# Side-chain edits to a nanobody against a YCII-related domain protein

The starting design was a 113-residue nanobody (VHH) that the prediction could not place with confidence on its target, a YCII-related domain-containing protein from Croceicoccus. All structures and binding outcomes described here were computed rather than measured.

Target sequence: MFILDITYTAPTERMDELLPDHVAWLEKGRDAGRFVAWGRKVPRTGGMVFAVGVRVEIEAEAQRDPFVANGAASVTVIEFDAKFAAEGLEALRR

Starting nanobody sequence: QVQLVESGGGLVQPGRSLRLSCAASGYTVSDDWSAWYRQAPGKQRELVASISSSGYTYYADSVKGRFTISRDNGKNTVYLQMNSLKPEDTAVYYCNVDWGVYWGQGTQVTVSS

Numbering runs sequentially along each chain and follows no antibody scheme. Every edit was made in the binder, and each candidate was built on and compared with the baseline, the best design at that point.

## 1. Positions 52, 54, 56 and 58

The first candidate made four CDR2 edits: S to L at position 52, S to I at 54, Y to I at 56 and Y to S at 58. Benchmarked against the baseline, it ranked lower for predicted binding. The edits made the loop more aliphatic, but neither design had a reliable pose, so no contact or single edit could account for the decline.

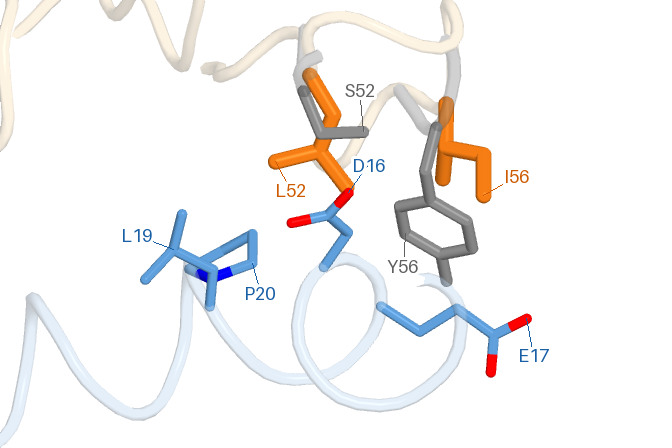
S to L at position 52 and Y to I at 56 near target D16, E17, L19 and P20, with old side chains in gray, new ones in orange and target residues in blue. Each close-up shows one of several predicted models, with close polar atoms joined by dashes; the text follows the consensus of the predictions, so the two can differ.

## 2. Positions 52, 56, 58 and 99

Once S was changed to Y at position 52, Y to V at 56, Y to G at 58 and W to I at 99, the modelled interaction was undermined. These edits moved aromatic bulk within CDR2 and removed it from CDR3. The binder's placement remained uncertain, leaving their separate effects unknown.

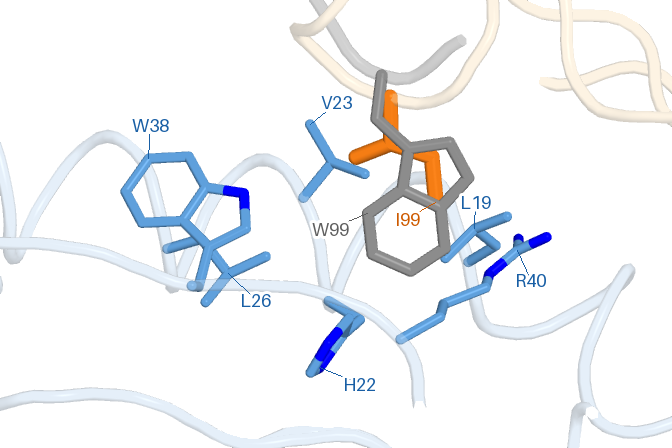
W to I at position 99, with target L19, H22, V23, L26, W38 and R40.

## 3. Position 56

The candidate with Y to N at position 56 underperformed the baseline in predicted binding. A small polar amide offers less packing surface than an aromatic ring, though without a dependable pose this explanation was only tentative.

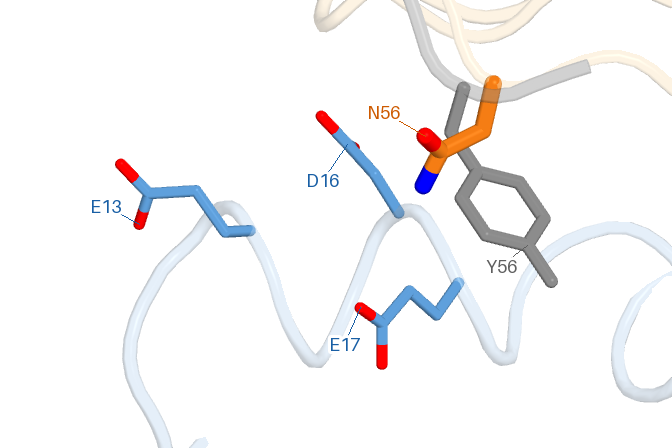
Y to N at position 56, with target E13, D16 and E17.

## 4. Position 32

The verdict on D to E at position 32, in CDR1, was reduced predicted binding. The edit kept the negative charge and extended its reach by one methylene group. The complex was still too uncertain to show why that mattered.

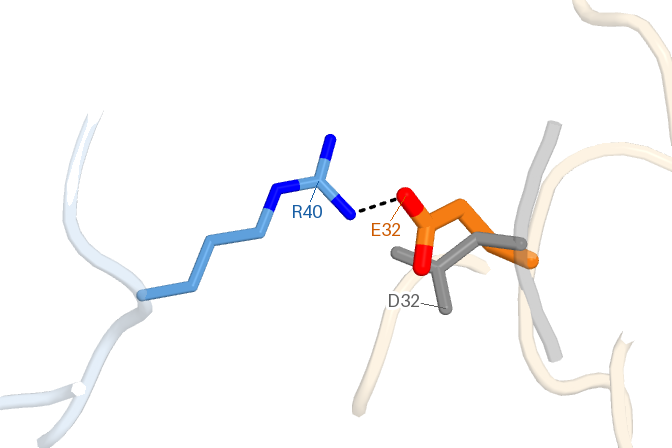
D to E at position 32, with target R40.

## 5. Position 52

With S to K at position 52, predicted affinity fell. A long, positively charged side chain at this CDR2 site produced no settled pose, so contacts offered no explanation. The starting design remained the baseline.

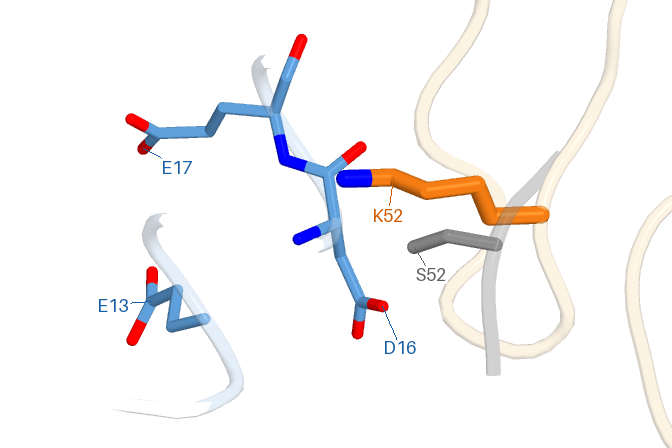
S to K at position 52, with target E13, D16 and E17.

## 6. Position 52

Against the baseline, the candidate with S to A at position 52 ranked higher for predicted binding. The binder now took a confident pose, with A52 packed against D16 on a target helix. Alanine is essentially serine without its hydroxyl, which suggested that this spot suited a small nonpolar group. The edit was carried forward.

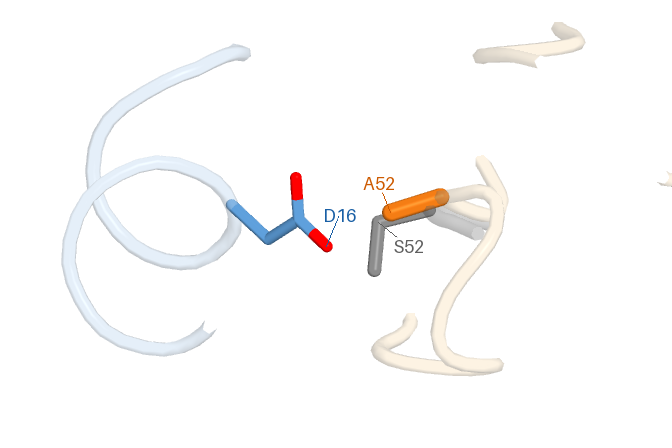
S to A at position 52, with target D16.

## 7. Positions 50, 54, 56 and 99

Once S was changed to A at position 50, S to E at 54, Y to K at 56 and W to A at 99, the modelled interaction was severely undermined. In the baseline, binder S50 had grazed target P20, S54 had hydrogen-bonded to D16, and Y56 had packed on D16 and E17. Binder W99 had rested against target L19, H22, L26 and R40.

The candidate had no reliable pose. Placing a glutamate near the acidic D16 and stripping away the tryptophan ring were both plausible costs, but neither was isolated.

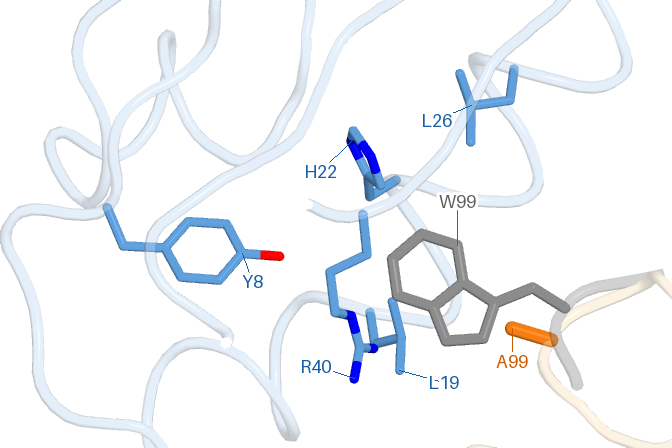
W to A at position 99, overlaid on the earlier design's pose, with target Y8, L19, H22, L26 and R40.

## 8. Position 32

The candidate with D to N at position 32 fell far short of the baseline in predicted binding. Binder D32 had formed a salt bridge with R40 on a target strand, and with N32 the binder could no longer be placed confidently. Asparagine has nearly the same shape but no charge, which pointed to the ion pair as an anchor.

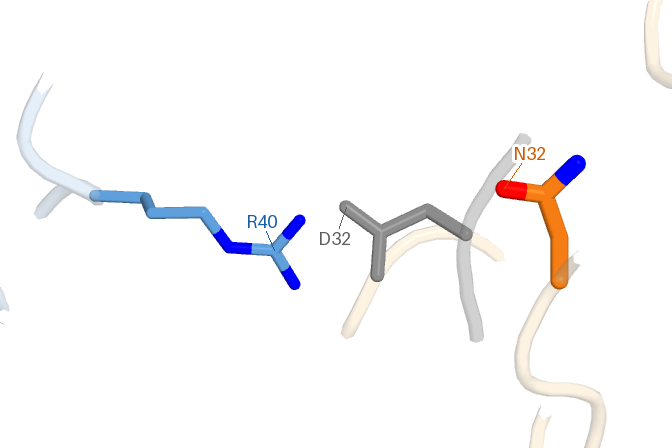
D to N at position 32, with target R40.

## 9. Positions 31, 53, 99 and 101

The next candidate combined D to N at position 31, S to E at 53, W to E at 99 and V to L at 101. The verdict was improved predicted binding.

In CDR2, S53 had only brushed target D16 and R44, whereas E53 formed salt bridges with R40 and the loop residue R44. In CDR3, E99 gave up the tryptophan's packing on target H22 and L26 but kept that on L19. It also packed on V23, made a backbone hydrogen bond to W38 and formed a salt bridge with R40. Binder N31 made a marginal new contact with R40, and position 101 had no steady contact before or after.

Pairing acids with the target's arginines was a likely source of the gain, although no edit could be credited alone. All four entered the baseline.

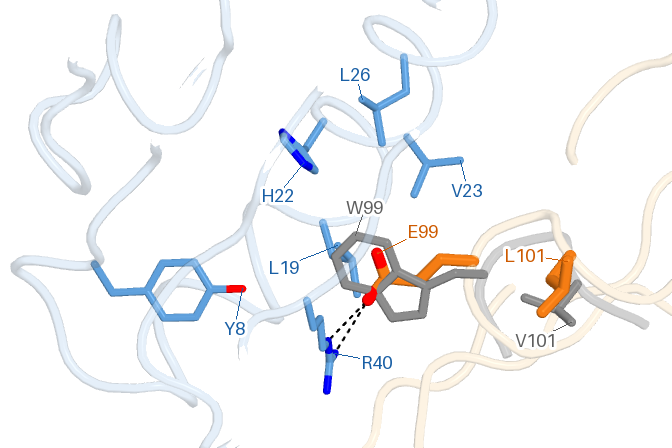
W to E at position 99 and V to L at 101, with target Y8, L19, H22, V23, L26 and R40.

## 10. Position 52

With A to D at position 52, predicted affinity fell sharply. A52 had packed on target D16, and its replacement left no trustworthy pose. A carboxylate here would probably crowd and repel that aspartate, so the value of an acid appeared to depend on its position.

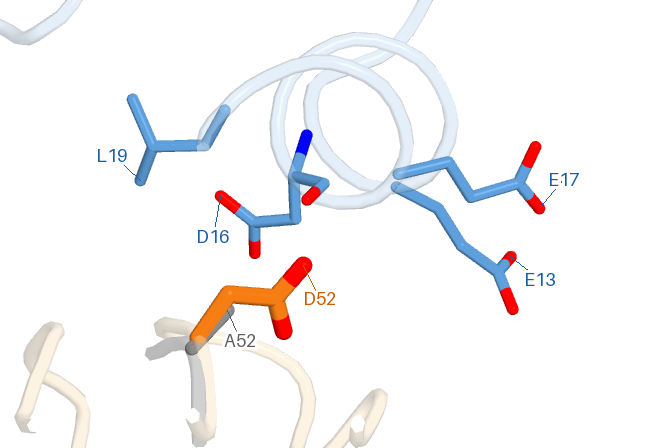
A to D at position 52, overlaid on the earlier design's pose, with target E13, D16, E17 and L19.

## 11. Position 98

Benchmarked against the baseline, the candidate with D to G at position 98 ranked far higher for predicted binding. Neither residue touched the target steadily, and the neighbouring binder E99 lost its packing on target L19, so the contacts did not explain the gain. Glycine may have let CDR3 adopt a more favorable backbone shape, or removing a charge beside E99 may have helped. This candidate became the baseline.

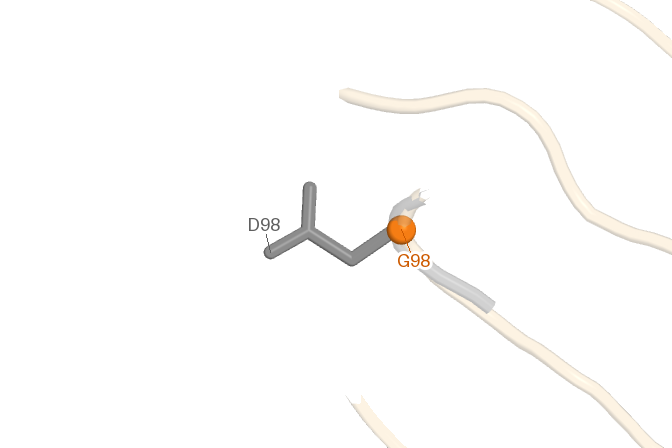
D to G at position 98, with no target residue close enough to be drawn.

## 12. Position 56

Once Y was changed to V at position 56, the modelled interaction was preserved at about the baseline level. Valine packed on target D16 and E17, as tyrosine had, suggesting that this contact did not require an aromatic ring. With no clear gain, the baseline kept Y56.

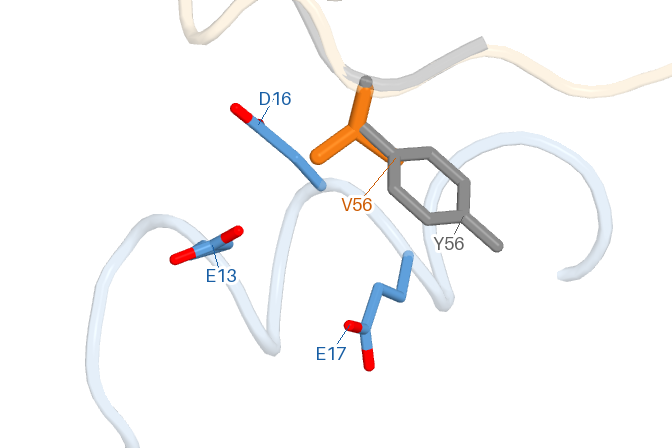
Y to V at position 56, with target E13, D16 and E17.

## 13. Position 52

The candidate with A to Y at position 52 underperformed the baseline by a wide margin in predicted binding. The alanine's packing on target D16 gave way to an unresolved placement. The ring was probably too large for a site so close to the helix, consistent with the earlier decline for lysine.

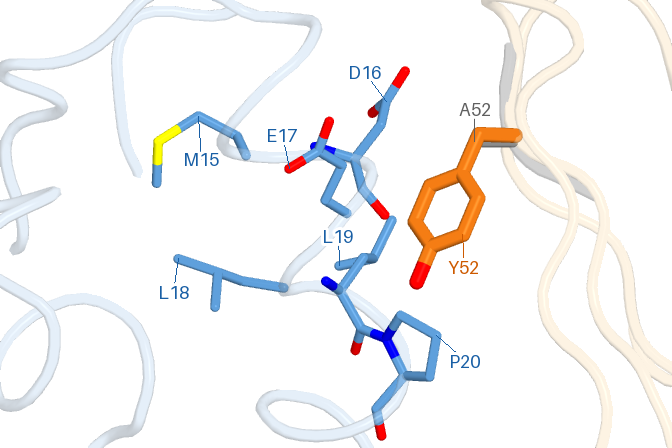
A to Y at position 52, overlaid on the earlier design's pose, with target M15, D16, E17, L18, L19 and P20.

## 14. Position 52

The verdict on A to D at position 52, now made in the baseline carrying G98, was greatly reduced predicted binding. Again the alanine's contact with target D16 was lost along with any confident pose. The CDR3 edit evidently did not offset the likely repulsion between the aspartates.

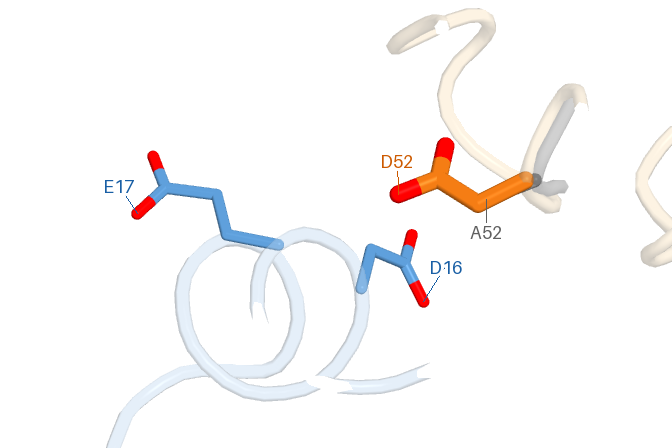
A to D at position 52, overlaid on the earlier design's pose, with target D16 and E17.

## 15. Positions 50, 52, 54 and 99

With S to D at position 50, A to Y at 52, S to A at 54 and E to D at 99, predicted affinity fell steeply. In the baseline, binder S50 had lightly touched target P20, A52 had packed on D16, and S54 had hydrogen-bonded to D16, including through the backbone. Binder E99 had engaged target V23, W38 and R40.

No dependable pose remained. Tyrosine at 52 had been very costly by itself, so the effects of the other edits, including the shorter acid at 99, could not be judged.

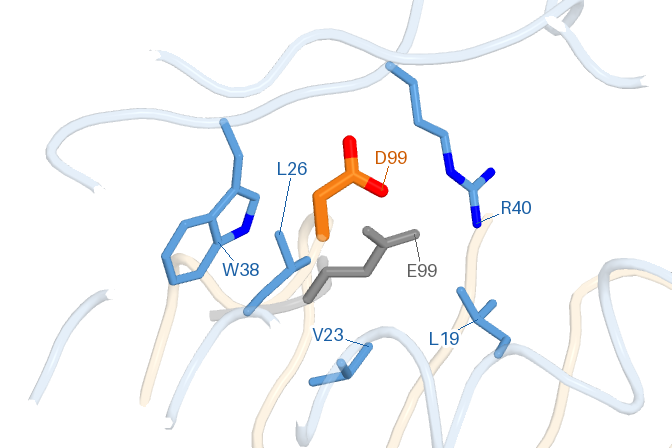
E to D at position 99, overlaid on the earlier design's pose, with target L19, V23, L26, W38 and R40.

## 16. Position 56

Against the baseline, the candidate with Y to L at position 56 ranked lower for predicted binding. Leucine still packed on target D16 and E17, but the backbone hydrogen bond between binder S54 and D16 disappeared. Since valine had been tolerated, the loss of the ring was an unlikely cause. Leucine's shape may instead have shifted CDR2 against the helix.

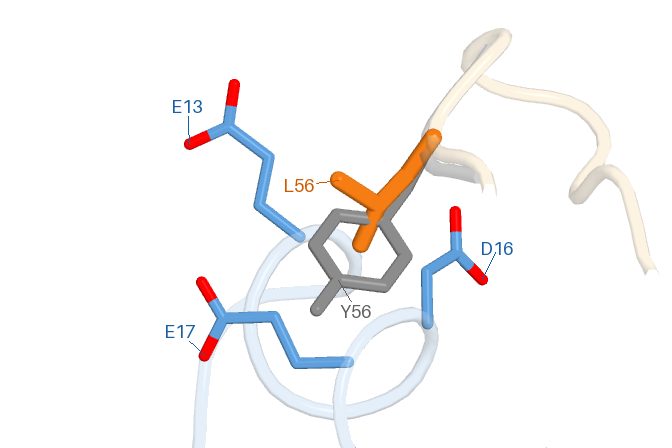
Y to L at position 56, with target E13, D16 and E17.

## 17. Position 32

Once D was changed to N at position 32 in the current baseline, the modelled interaction was greatly weakened. This time the pose held, and the salt bridge with target R40 became a hydrogen bond. A neutral partner appeared to be a poor substitute, even with binder E53 and E99 present. Glutamate had also lowered predicted binding in the starting design, so both charge and length probably mattered.

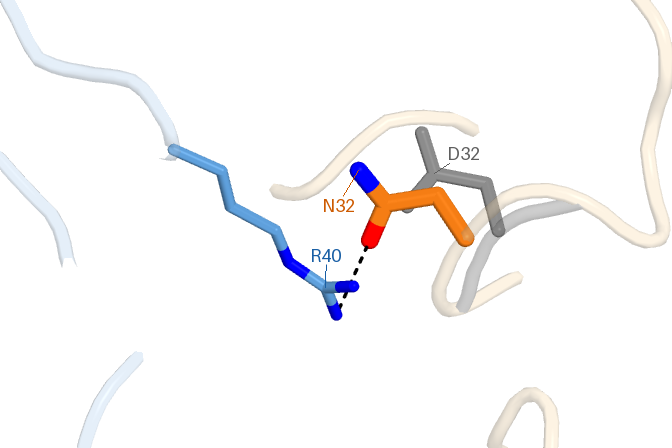
D to N at position 32, with target R40.

## 18. Position 53

The candidate with E to D at position 53 underperformed the baseline in predicted binding. Both acids formed salt bridges with target R40 and R44, and both lay near the like-charged D16, while aspartate added packing on R44. These contacts did not explain the decline, though glutamate's longer reach may have allowed better salt-bridge geometry.

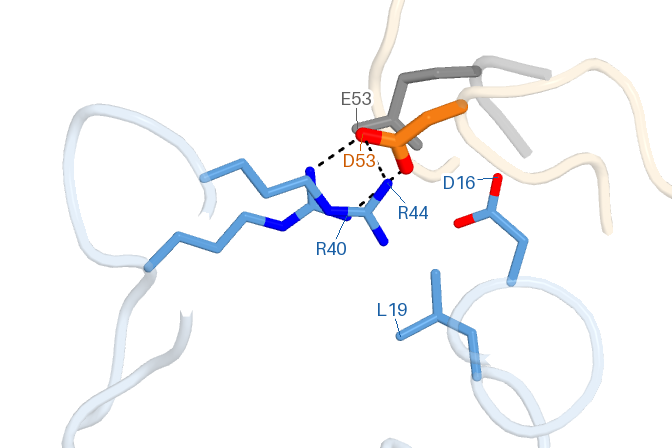
E to D at position 53, with target D16, L19, R40 and R44.

## The final design and what the target favors

The best design overall was candidate 11, which had a confidently modelled interface and ranked far above the start for predicted binding. It carried D to N at position 31, S to A at 52, S to E at 53, D to G at 98, W to E at 99 and V to L at 101.

Final nanobody sequence: QVQLVESGGGLVQPGRSLRLSCAASGYTVSNDWSAWYRQAPGKQRELVASIAESGYTYYADSVKGRFTISRDNGKNTVYLQMNSLKPEDTAVYYCNVGEGLYWGQGTQVTVSS

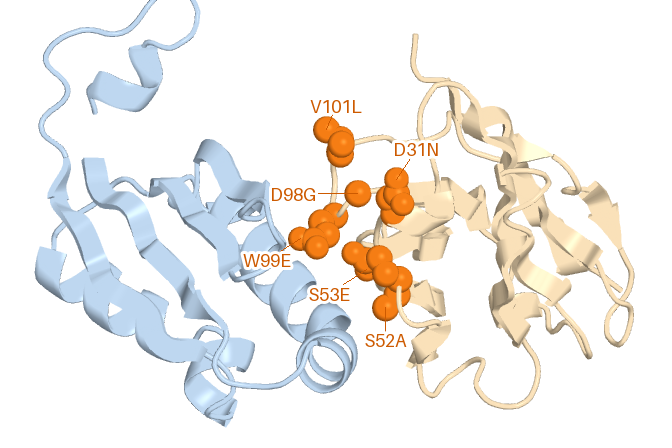
The whole final complex, with the target in pale blue, the binder in pale orange and side chains that differ from the start as orange spheres.

The predictions favored acidic side chains facing the target's R40 and R44. Binder D32, E53 and E99 converged on R40, with E53 also reaching R44 and E99 also contacting V23 and W38. Aspartate was preferred at 32 and glutamate at 53. Glycine was strongly preferred to aspartate at 98, although it made no steady contact.

Against the target's acidic D16 and E17, the predictions favored uncharged residues: a small alanine at 52, a hydrogen-bonding serine at 54, and tyrosine or valine at 56. Binder aromatics covered more of the helical surface, with W33 on L19 and V23, Y58 on P20, and framework Y37 packing on and hydrogen-bonding to E27. None of these aromatics was edited alone, and the like-charge approach of framework R45 to target R30 went untested.

The changes to avoid, according to the predictions, were bulk or charge at position 52, neutralizing or lengthening D32, shortening E53, and leucine or asparagine at 56.